A binder for the Pseudomonas cell division protein ZapA has to satisfy two kinds of chemistry at once. The site combines a largely nonpolar helical surface, bordered by charged and polar side chains, with a β-strand whose backbone offers hydrogen bonds. All structures and binding outcomes described here are computational predictions, and none comes from an assay.

The target sequence is: MNLDDGVEVFSILGNEYSVKAPPGEQQALRQAFGMLERTLAQTKRSHPTLIGDRLLVLAALNLCQRQVELSQGHAHAMDQCKSRIDALVSRCSDTQD

The starting binder, of 63 residues, is: MLKLLMKIFSKKFKAEKRYDENGEEYFVLNAKPEEYVLALALGAMIGVLMKGKKHINIELRRQ

Computed backbone of the complex, before any changes:
Amino acid sequence: MNLDDGVEVFSILGNEYSVKAPPGEQQALRQAFGMLERTLAQTKRSHPTLIGDRLLVLAALNLCQRQVELSQGHAHAMDQCKSRIDALVSRCSDTQD
Amino acid sequence: MLKLLMKIFSKKFKAEKRYDENGEEYFVLNAKPEEYVLALALGAMIGVLMKGKKHINIELRRQ
Repeated sequence: MNLDDGVEVFSILGNEYSVKAPPGEQQALRQAFGMLERTLAQTKRSHPTLIGDRLLVLAALNLCQRQVELSQGHAHAMDQCKSRIDALVSRCSDTQD
Repeated sequence: MLKLLMKIFSKKFKAEKRYDENGEEYFVLNAKPEEYVLALALGAMIGVLMKGKKHINIELRRQ
């Protein structure tokens, strides 16, 4: 859309977001939204009773873990935060036999 | 827990609240394209913590 000067509108957990990205990065933005949406859906399937903020926390942690793996896992600050939250993920991921 | 993640993400993306020429609030995040998924997660955290269904305006910048 030619009037789409980097502004995309997304719906996430019942809220609306107008997101402007630099010119030429709209496809990356749409792909990122798709990934967030799929991660939320996967997290919801694994933890059906989670909603709202807790669902988002776990989904964001999963995304952080993916980023750490890509950057060789030397992000200690994020690792400290994740260890406090990983207990939720570990109940399903680490014990998944 | 959500507030802690939001603070960490806000530092990572140097989140800054600004107002446009019409006085409308928006958030500036400095993110690379490969980090847009985490930046969108930060936006979602902001929306959840502000309670109620709100329209959130976000601007992504490369630095």

In the starting model, the binder's first helix lies against ZapA Val57, Ala60 and Cys64. Its second helix covers a nonpolar surface that includes ZapA Leu29, Ala32, Phe33, Leu56 and Leu63, and its third strand pairs with ZapA from Glu16 to Lys20. Each variant is made from the best design so far, and mutations always refer to the binder.

Following E35L + L40D, the binder is predicted to bind much less tightly than the starting design, and it cannot be placed reliably on the target. Binder Glu35, in a loop, only grazes ZapA Gln67, whereas Leu40 in the second helix rests against ZapA Val19, Leu29, Ala32 and Phe33. The cost of burying a carboxylate there is the likelier cause, although the mutations are not separated.

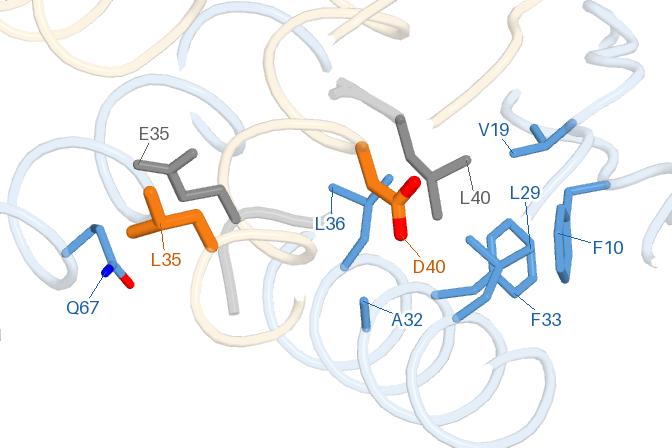
L40D and E35L near ZapA Val19, Leu29, Phe33 and Gln67, with old side chains gray, new ones orange and target residues blue. Throughout, dashed lines are the polar contacts of just the one model drawn; the discussion ignores those that don't recur across predictions.

Versus the starting design, the L38F + G47I variant is predicted to be by far the weaker binder. In the second helix, Leu38 reaches ZapA Leu63, Cys64 and Gln67, but phenylalanine keeps only Cys64. Isoleucine at 47 trades a backbone hydrogen bond to ZapA Asn15 for simple contact. Binder Met45 gains ZapA Ala60 while binder Leu2 loses its partners, suggesting that the added bulk shifts the helices.

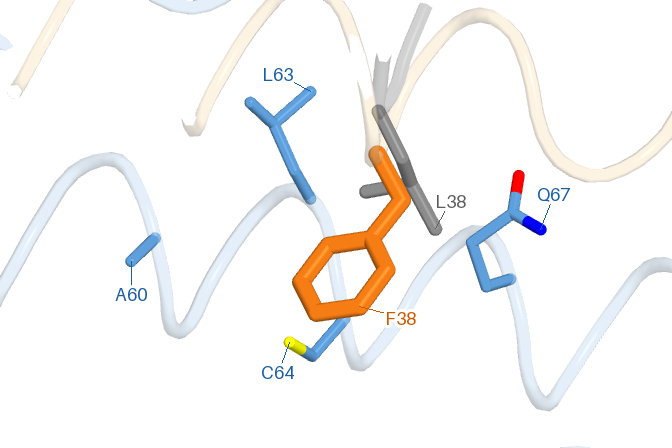
L38F beside ZapA Leu63, Cys64 and Gln67.

Applied to the starting design, L2F + Y36L is computed to favor binding, and both mutations are carried forward. In the first helix, Phe2 keeps ZapA Asp53 and Val57 but gives up Leu56. In the second, Leu36 touches only ZapA Ala28, losing the tyrosine's wider reach and its hydrogen bond to Glu25. Binder Ile56 gains ZapA Asn15, but these mostly reduced contacts do not explain the improvement.

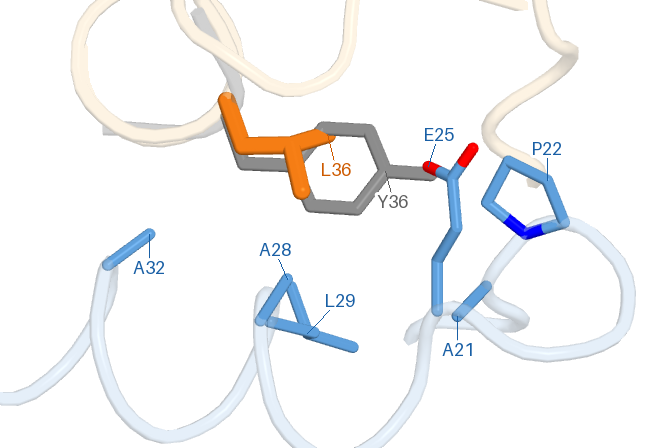
Y36L beside ZapA Glu25, Ala28 and Leu29.

Following E35Q + K53R + E59S, the binder is expected to bind far more weakly than the best design so far, and no dependable complex emerges. Binder loop residues Glu35 and Lys53 merely brush ZapA Gln67 and Asn15, while Glu59 in the third strand lies against ZapA Lys20. Removing two negative charges may matter, but such light contacts hardly account for the loss.

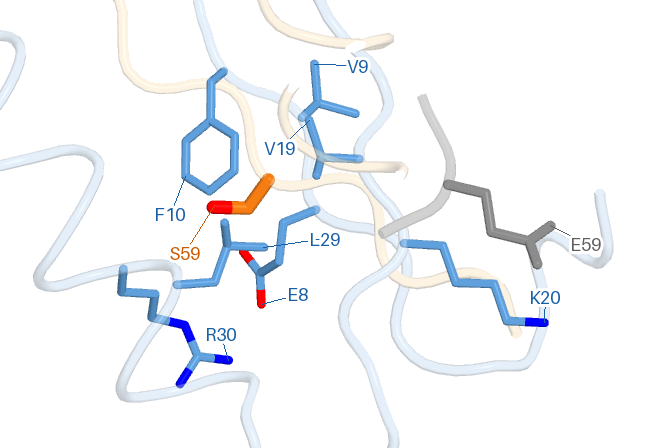
E59S near ZapA Val19 and Lys20, with the variant laid onto the earlier design's pose.

Against the best design so far, F2W + K53L + L60V gives a much weaker predicted binder, again without a trustworthy placement. Tryptophan enlarges the ring that meets ZapA Asp53 and Val57, leucine removes a charge near ZapA Asn15, and valine shortens the strand side chain that reaches ZapA Val19 and Pro22. Crowding at 2 or underfilling at 60 is plausible.

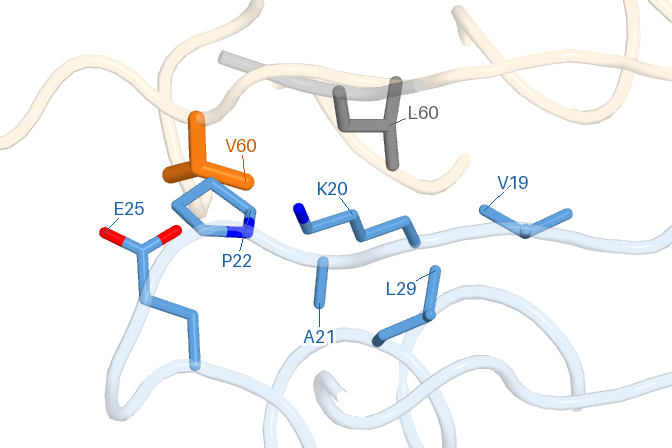
L60V near ZapA Val19 and Pro22, with the variant superimposed on the earlier design's pose.

Applied to the best design so far, F2K + E34N is predicted to disfavor binding. Lys2 stays against ZapA Asp53 and Val57 and adds a salt bridge to Asp53, while loop residue Asn34 preserves the backbone hydrogen bond to ZapA Gln67. Binder Phe9 loses ZapA Ala60. The new ion pair may be poor compensation for the aromatic surface removed.

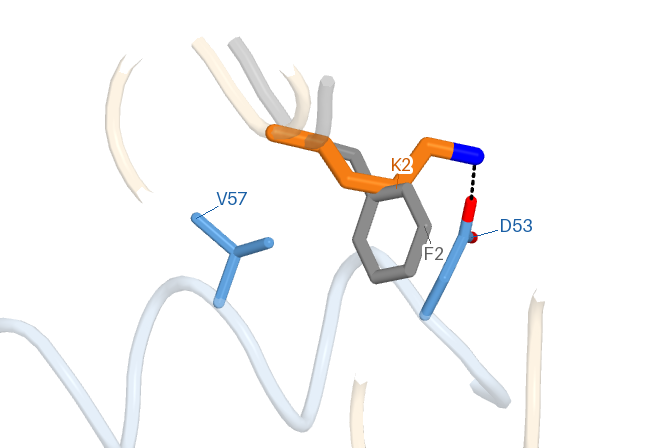
F2K beside ZapA Asp53 and Val57.

Following M1P + G43A + L60I, the binder is predicted to bind more tightly, and this variant becomes the best design so far. Pro1 makes only glancing contacts, where methionine rested on ZapA Val57. Ala43, like glycine, just skims ZapA Tyr17, and Ile60 keeps ZapA Val19, Pro22 and the backbone pairing with Lys20. The contacts offer little explanation, but alanine suits a helix and isoleucine a strand, so the binder may hold its shape better.

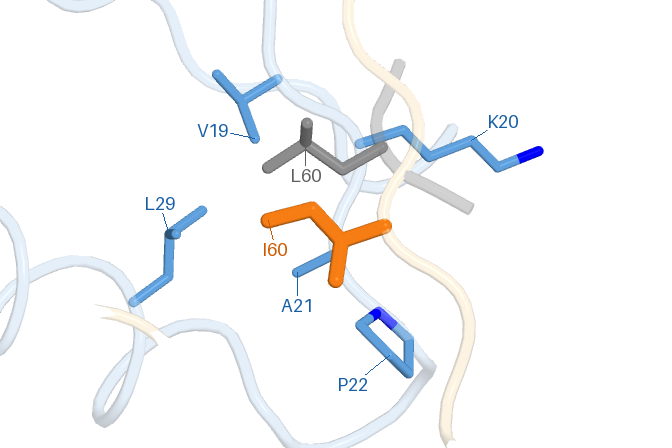
L60I beside ZapA Val19, Lys20 and Pro22.

Versus the best design so far, the L4G + L38P + E59Y variant is probably the weaker binder. Gly4 loses a faint contact with ZapA Ile85, and Tyr59 still meets ZapA Lys20. Pro38 abandons ZapA Leu63 and Cys64, and neighboring binder Val37 loses ZapA Leu36. Glycine and proline both tend to destabilize helices, which could compound the lost packing.

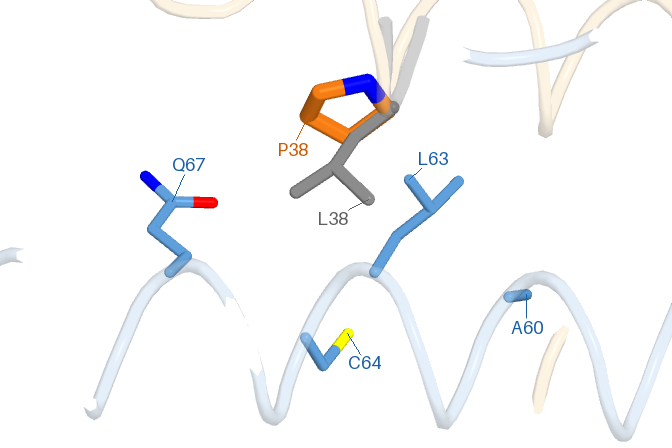
L38P near ZapA Leu63, Cys64 and Gln67.

Applied to the best design so far, I8R + A44M + M45V + K53L is computed to disfavor binding strongly. Arg8 gives up ZapA Cys81, while Val45 and Leu53 keep their predecessors' contacts. In the second helix, Ala44 sits against ZapA Ile12 and Leu56, and methionine extends to ZapA Leu36 and Leu40 as well. Yet the binder's first helix loses contacts at ZapA Asp53 and Val57, so the longer side chain may act as a wedge.

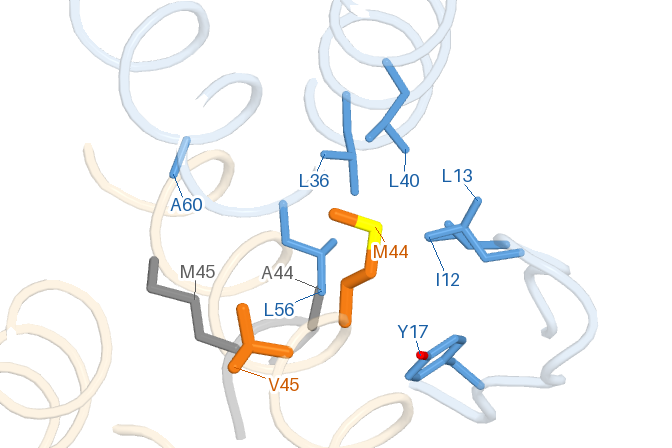
A44M and M45V among ZapA Ile12, Leu36, Leu40 and Leu56.

Following L5M + V37A + A43L + H55F, the binder is expected to bind much less tightly than the best design so far. Met5 adds ZapA Ala60 and Leu61, and Leu43 engages ZapA Tyr17, but binder Ala44 loses its backbone hydrogen bond to that tyrosine. Ala37 no longer reaches ZapA Leu36, and Phe55 forfeits the histidine's hydrogen bonds to ZapA Glu16 and Ser18. These losses appear to outweigh the added nonpolar contact.

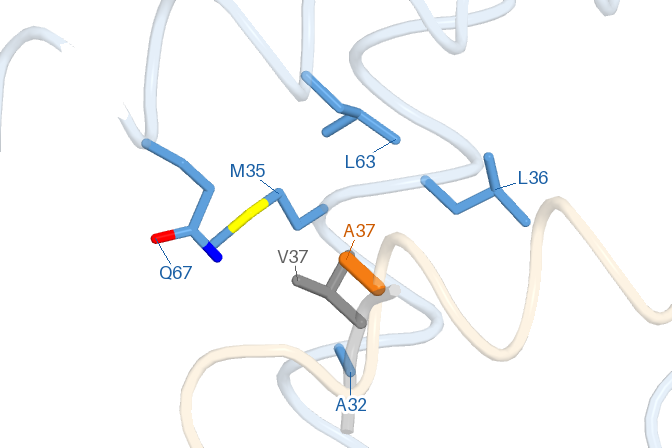
V37A among ZapA Ala32, Met35, Leu36 and Leu63.

Versus the best design so far, the L36F + A44E + I58L variant is predicted to be far weaker. Phe36 adds ZapA Pro22, Glu25 and Leu29, and Leu58 preserves the strand pairing while adding ZapA Tyr17. Glu44 hydrogen-bonds to that tyrosine, but places a charge against ZapA Ile12 and Leu56. Stripping water from this carboxylate may cost more than the contacts return.

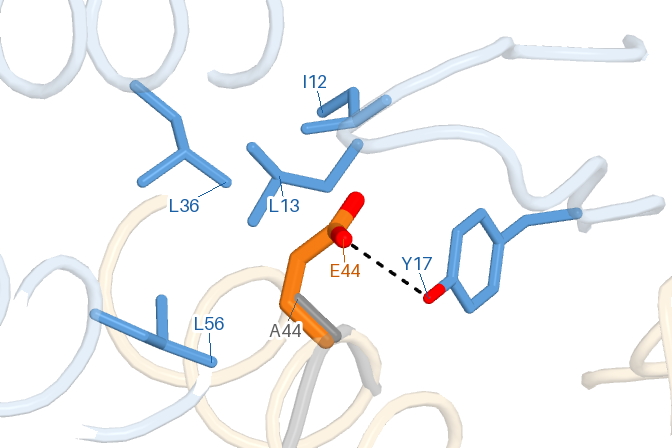
A44E among ZapA Ile12, Tyr17 and Leu56.

Applied to the best design so far, I8V + A43F + A44M + I60A sharply disfavors predicted binding and leaves the complex undefined. The binder side chains facing ZapA Cys81, Val19 and Pro22 shrink, while two adjacent alanines near ZapA Ile12, Tyr17 and Leu56 become bulky. Crowding under the second helix and a gap beside the strand could both contribute.

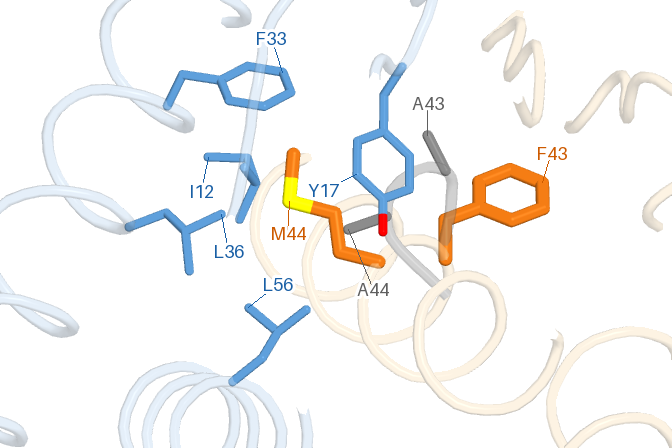
A44M and A43F near ZapA Ile12, Tyr17 and Leu56.

Following L5F + P33T + A44D, the binder is predicted to bind far less tightly than the best design so far. Phe5 adds ZapA Leu61, and loop residue Thr33 hydrogen-bonds to ZapA Glu25. Asp44 bonds to ZapA Tyr17 but, like glutamate, sets a charge beside Ile12 and Leu56. Every replacement of binder Ala44 accompanies a large loss, suggesting a tight nonpolar space, though none is tested alone.

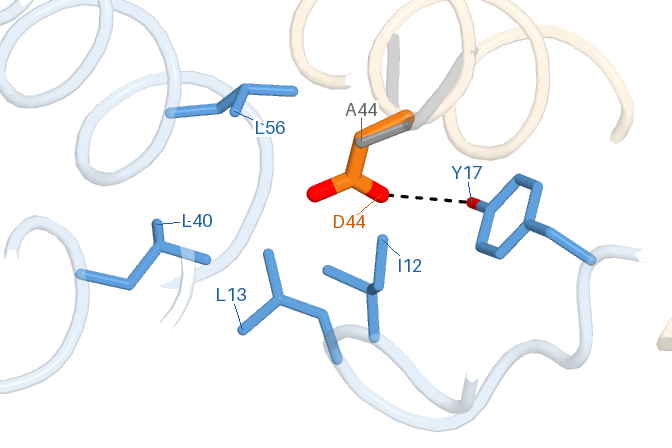
A44D among ZapA Ile12, Tyr17 and Leu56.

Compared with the best design so far, the E34K + A43L + K54P + I60L variant is probably the weaker binder. Lys34 retains the backbone bond to ZapA Gln67, and Leu43 again engages ZapA Tyr17 as binder Ala44 loses its bond there. Leu60 exchanges ZapA Val19 for Ala21. Pro54, just before the third strand, loses the backbone pairing with ZapA Glu16, plausibly because proline has no amide hydrogen to donate.

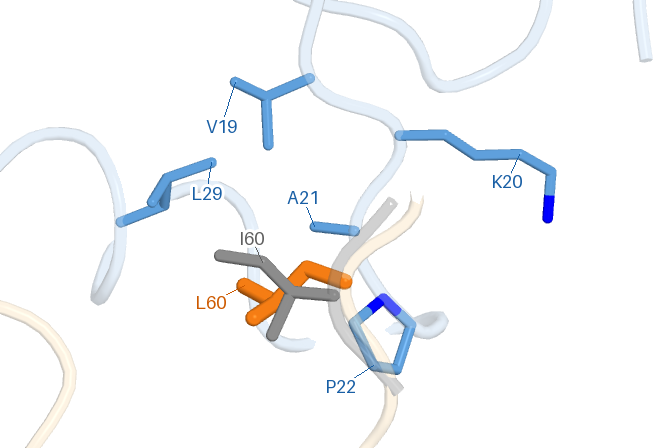
I60L beside ZapA Val19, Ala21 and Pro22.

Applied to the best design so far, P33H + V37W + I56S is expected to disfavor binding heavily. His33 hydrogen-bonds to ZapA Glu25, and Ser56 keeps the strand pairing but loses ZapA Asn15. Trp37 spreads to ZapA Arg66, Gln67 and Leu70, hydrogen-bonding to Gln67, yet loses ZapA Leu36, as alanine did. Valine may simply fit this recess better than either.

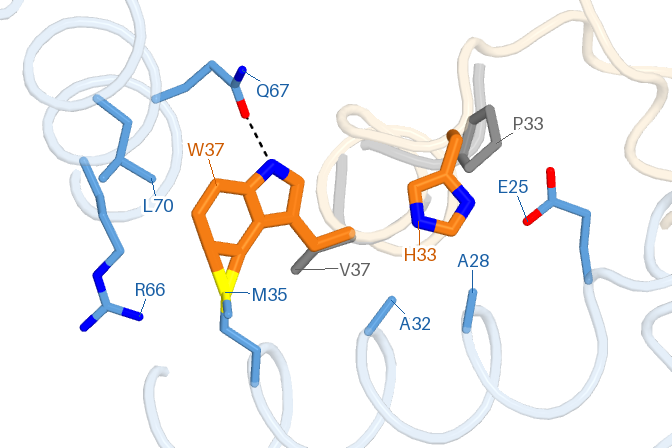
V37W and P33H near ZapA Glu25, Met35, Arg66 and Gln67.

Following L36A + E59Y, the binder is predicted to bind less tightly than the best design so far. Ala36 only skims ZapA Ala28 and Ala32, so it may be too short. Tyr59 stays against ZapA Lys20 without the glutamate's complementary charge, and binder Ile60 loses ZapA Pro22. That contact also disappears in the earlier E59Y variant, which implicates the tyrosine.

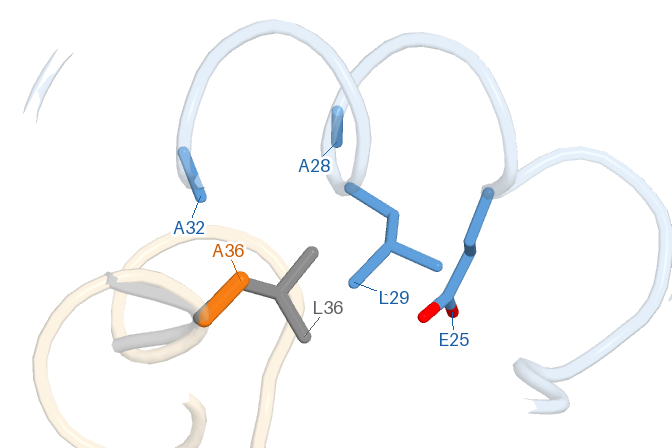
L36A near ZapA Ala28 and Ala32.

Versus the best design so far, the E35D + V48I + L49A + I56H variant is probably the stronger binder, and its mutations are kept. Asp35 lightly touches ZapA Gln67, and Ala49, like leucine, makes no lasting target contact. His56 preserves the strand pairing and the contacts with ZapA Asn15 and Tyr17, although binder Gly47 loses its bond to Asn15. Ile48 adds ZapA Leu56 to its contact with Asp53, a plausible but unisolated source of the gain.

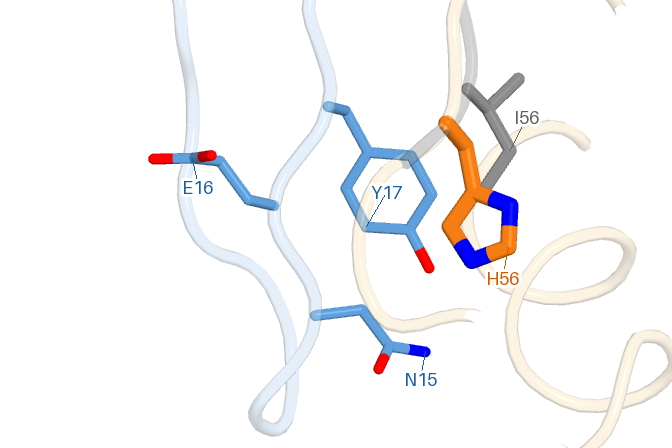
I56H beside ZapA Asn15, Glu16 and Tyr17.

This last variant is the best overall, with a confidently modelled interface and much stronger predicted binding than the start. It carries M1P + L2F + E35D + Y36L + G43A + V48I + L49A + I56H + L60I.

Its sequence is: PFKLLMKIFSKKFKAEKRYDENGEEYFVLNAKPEDLVLALALAAMIGIAMKGKKHHNIEIRRQ

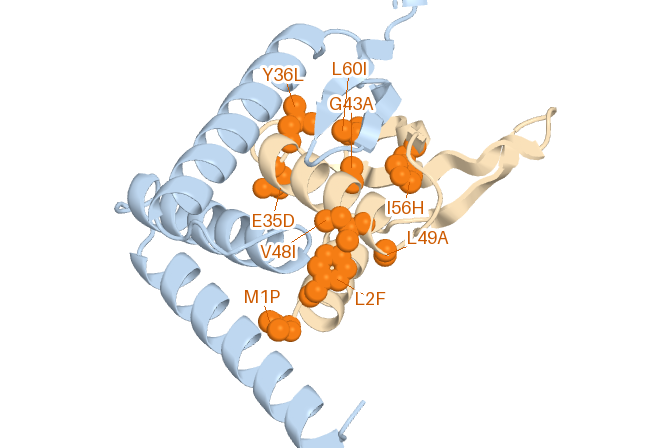
The final complex, with ZapA pale blue, the binder pale orange and side chains that differ from the start as orange spheres.

Because every variant combines mutations, preferences at single positions remain inferences. The predictions favor a closely fitted nonpolar second helix in the binder: Val37 against ZapA Met35 and Leu36, Leu38 against ZapA Leu63 and Cys64, Leu40 against ZapA Leu29 and Phe33, and Ile48 against ZapA Leu56. They favor leucine at binder position 36 and small alanines at 43 and 44. In the first helix, Phe2, Leu5 and Phe9 cover ZapA Val57, Ala60 and Cys64.

They also favor unbroken backbone pairing from binder residues 54, 56, 58 and 60 to ZapA Glu16, Ser18 and Lys20. Along this edge, binder His55 supplies side-chain hydrogen bonds, Ile58 and Ile60 cover ZapA Val19, Glu59 lies beside ZapA Lys20, and Arg62 forms a salt bridge with ZapA Glu25. The features to avoid, on these predictions, are carboxylates at binder positions 40 and 44, extra bulk at 37, 38, 43 and 44, and proline at 38 or 54. An added contact or hydrogen bond appears to be worth little if it disturbs this fit.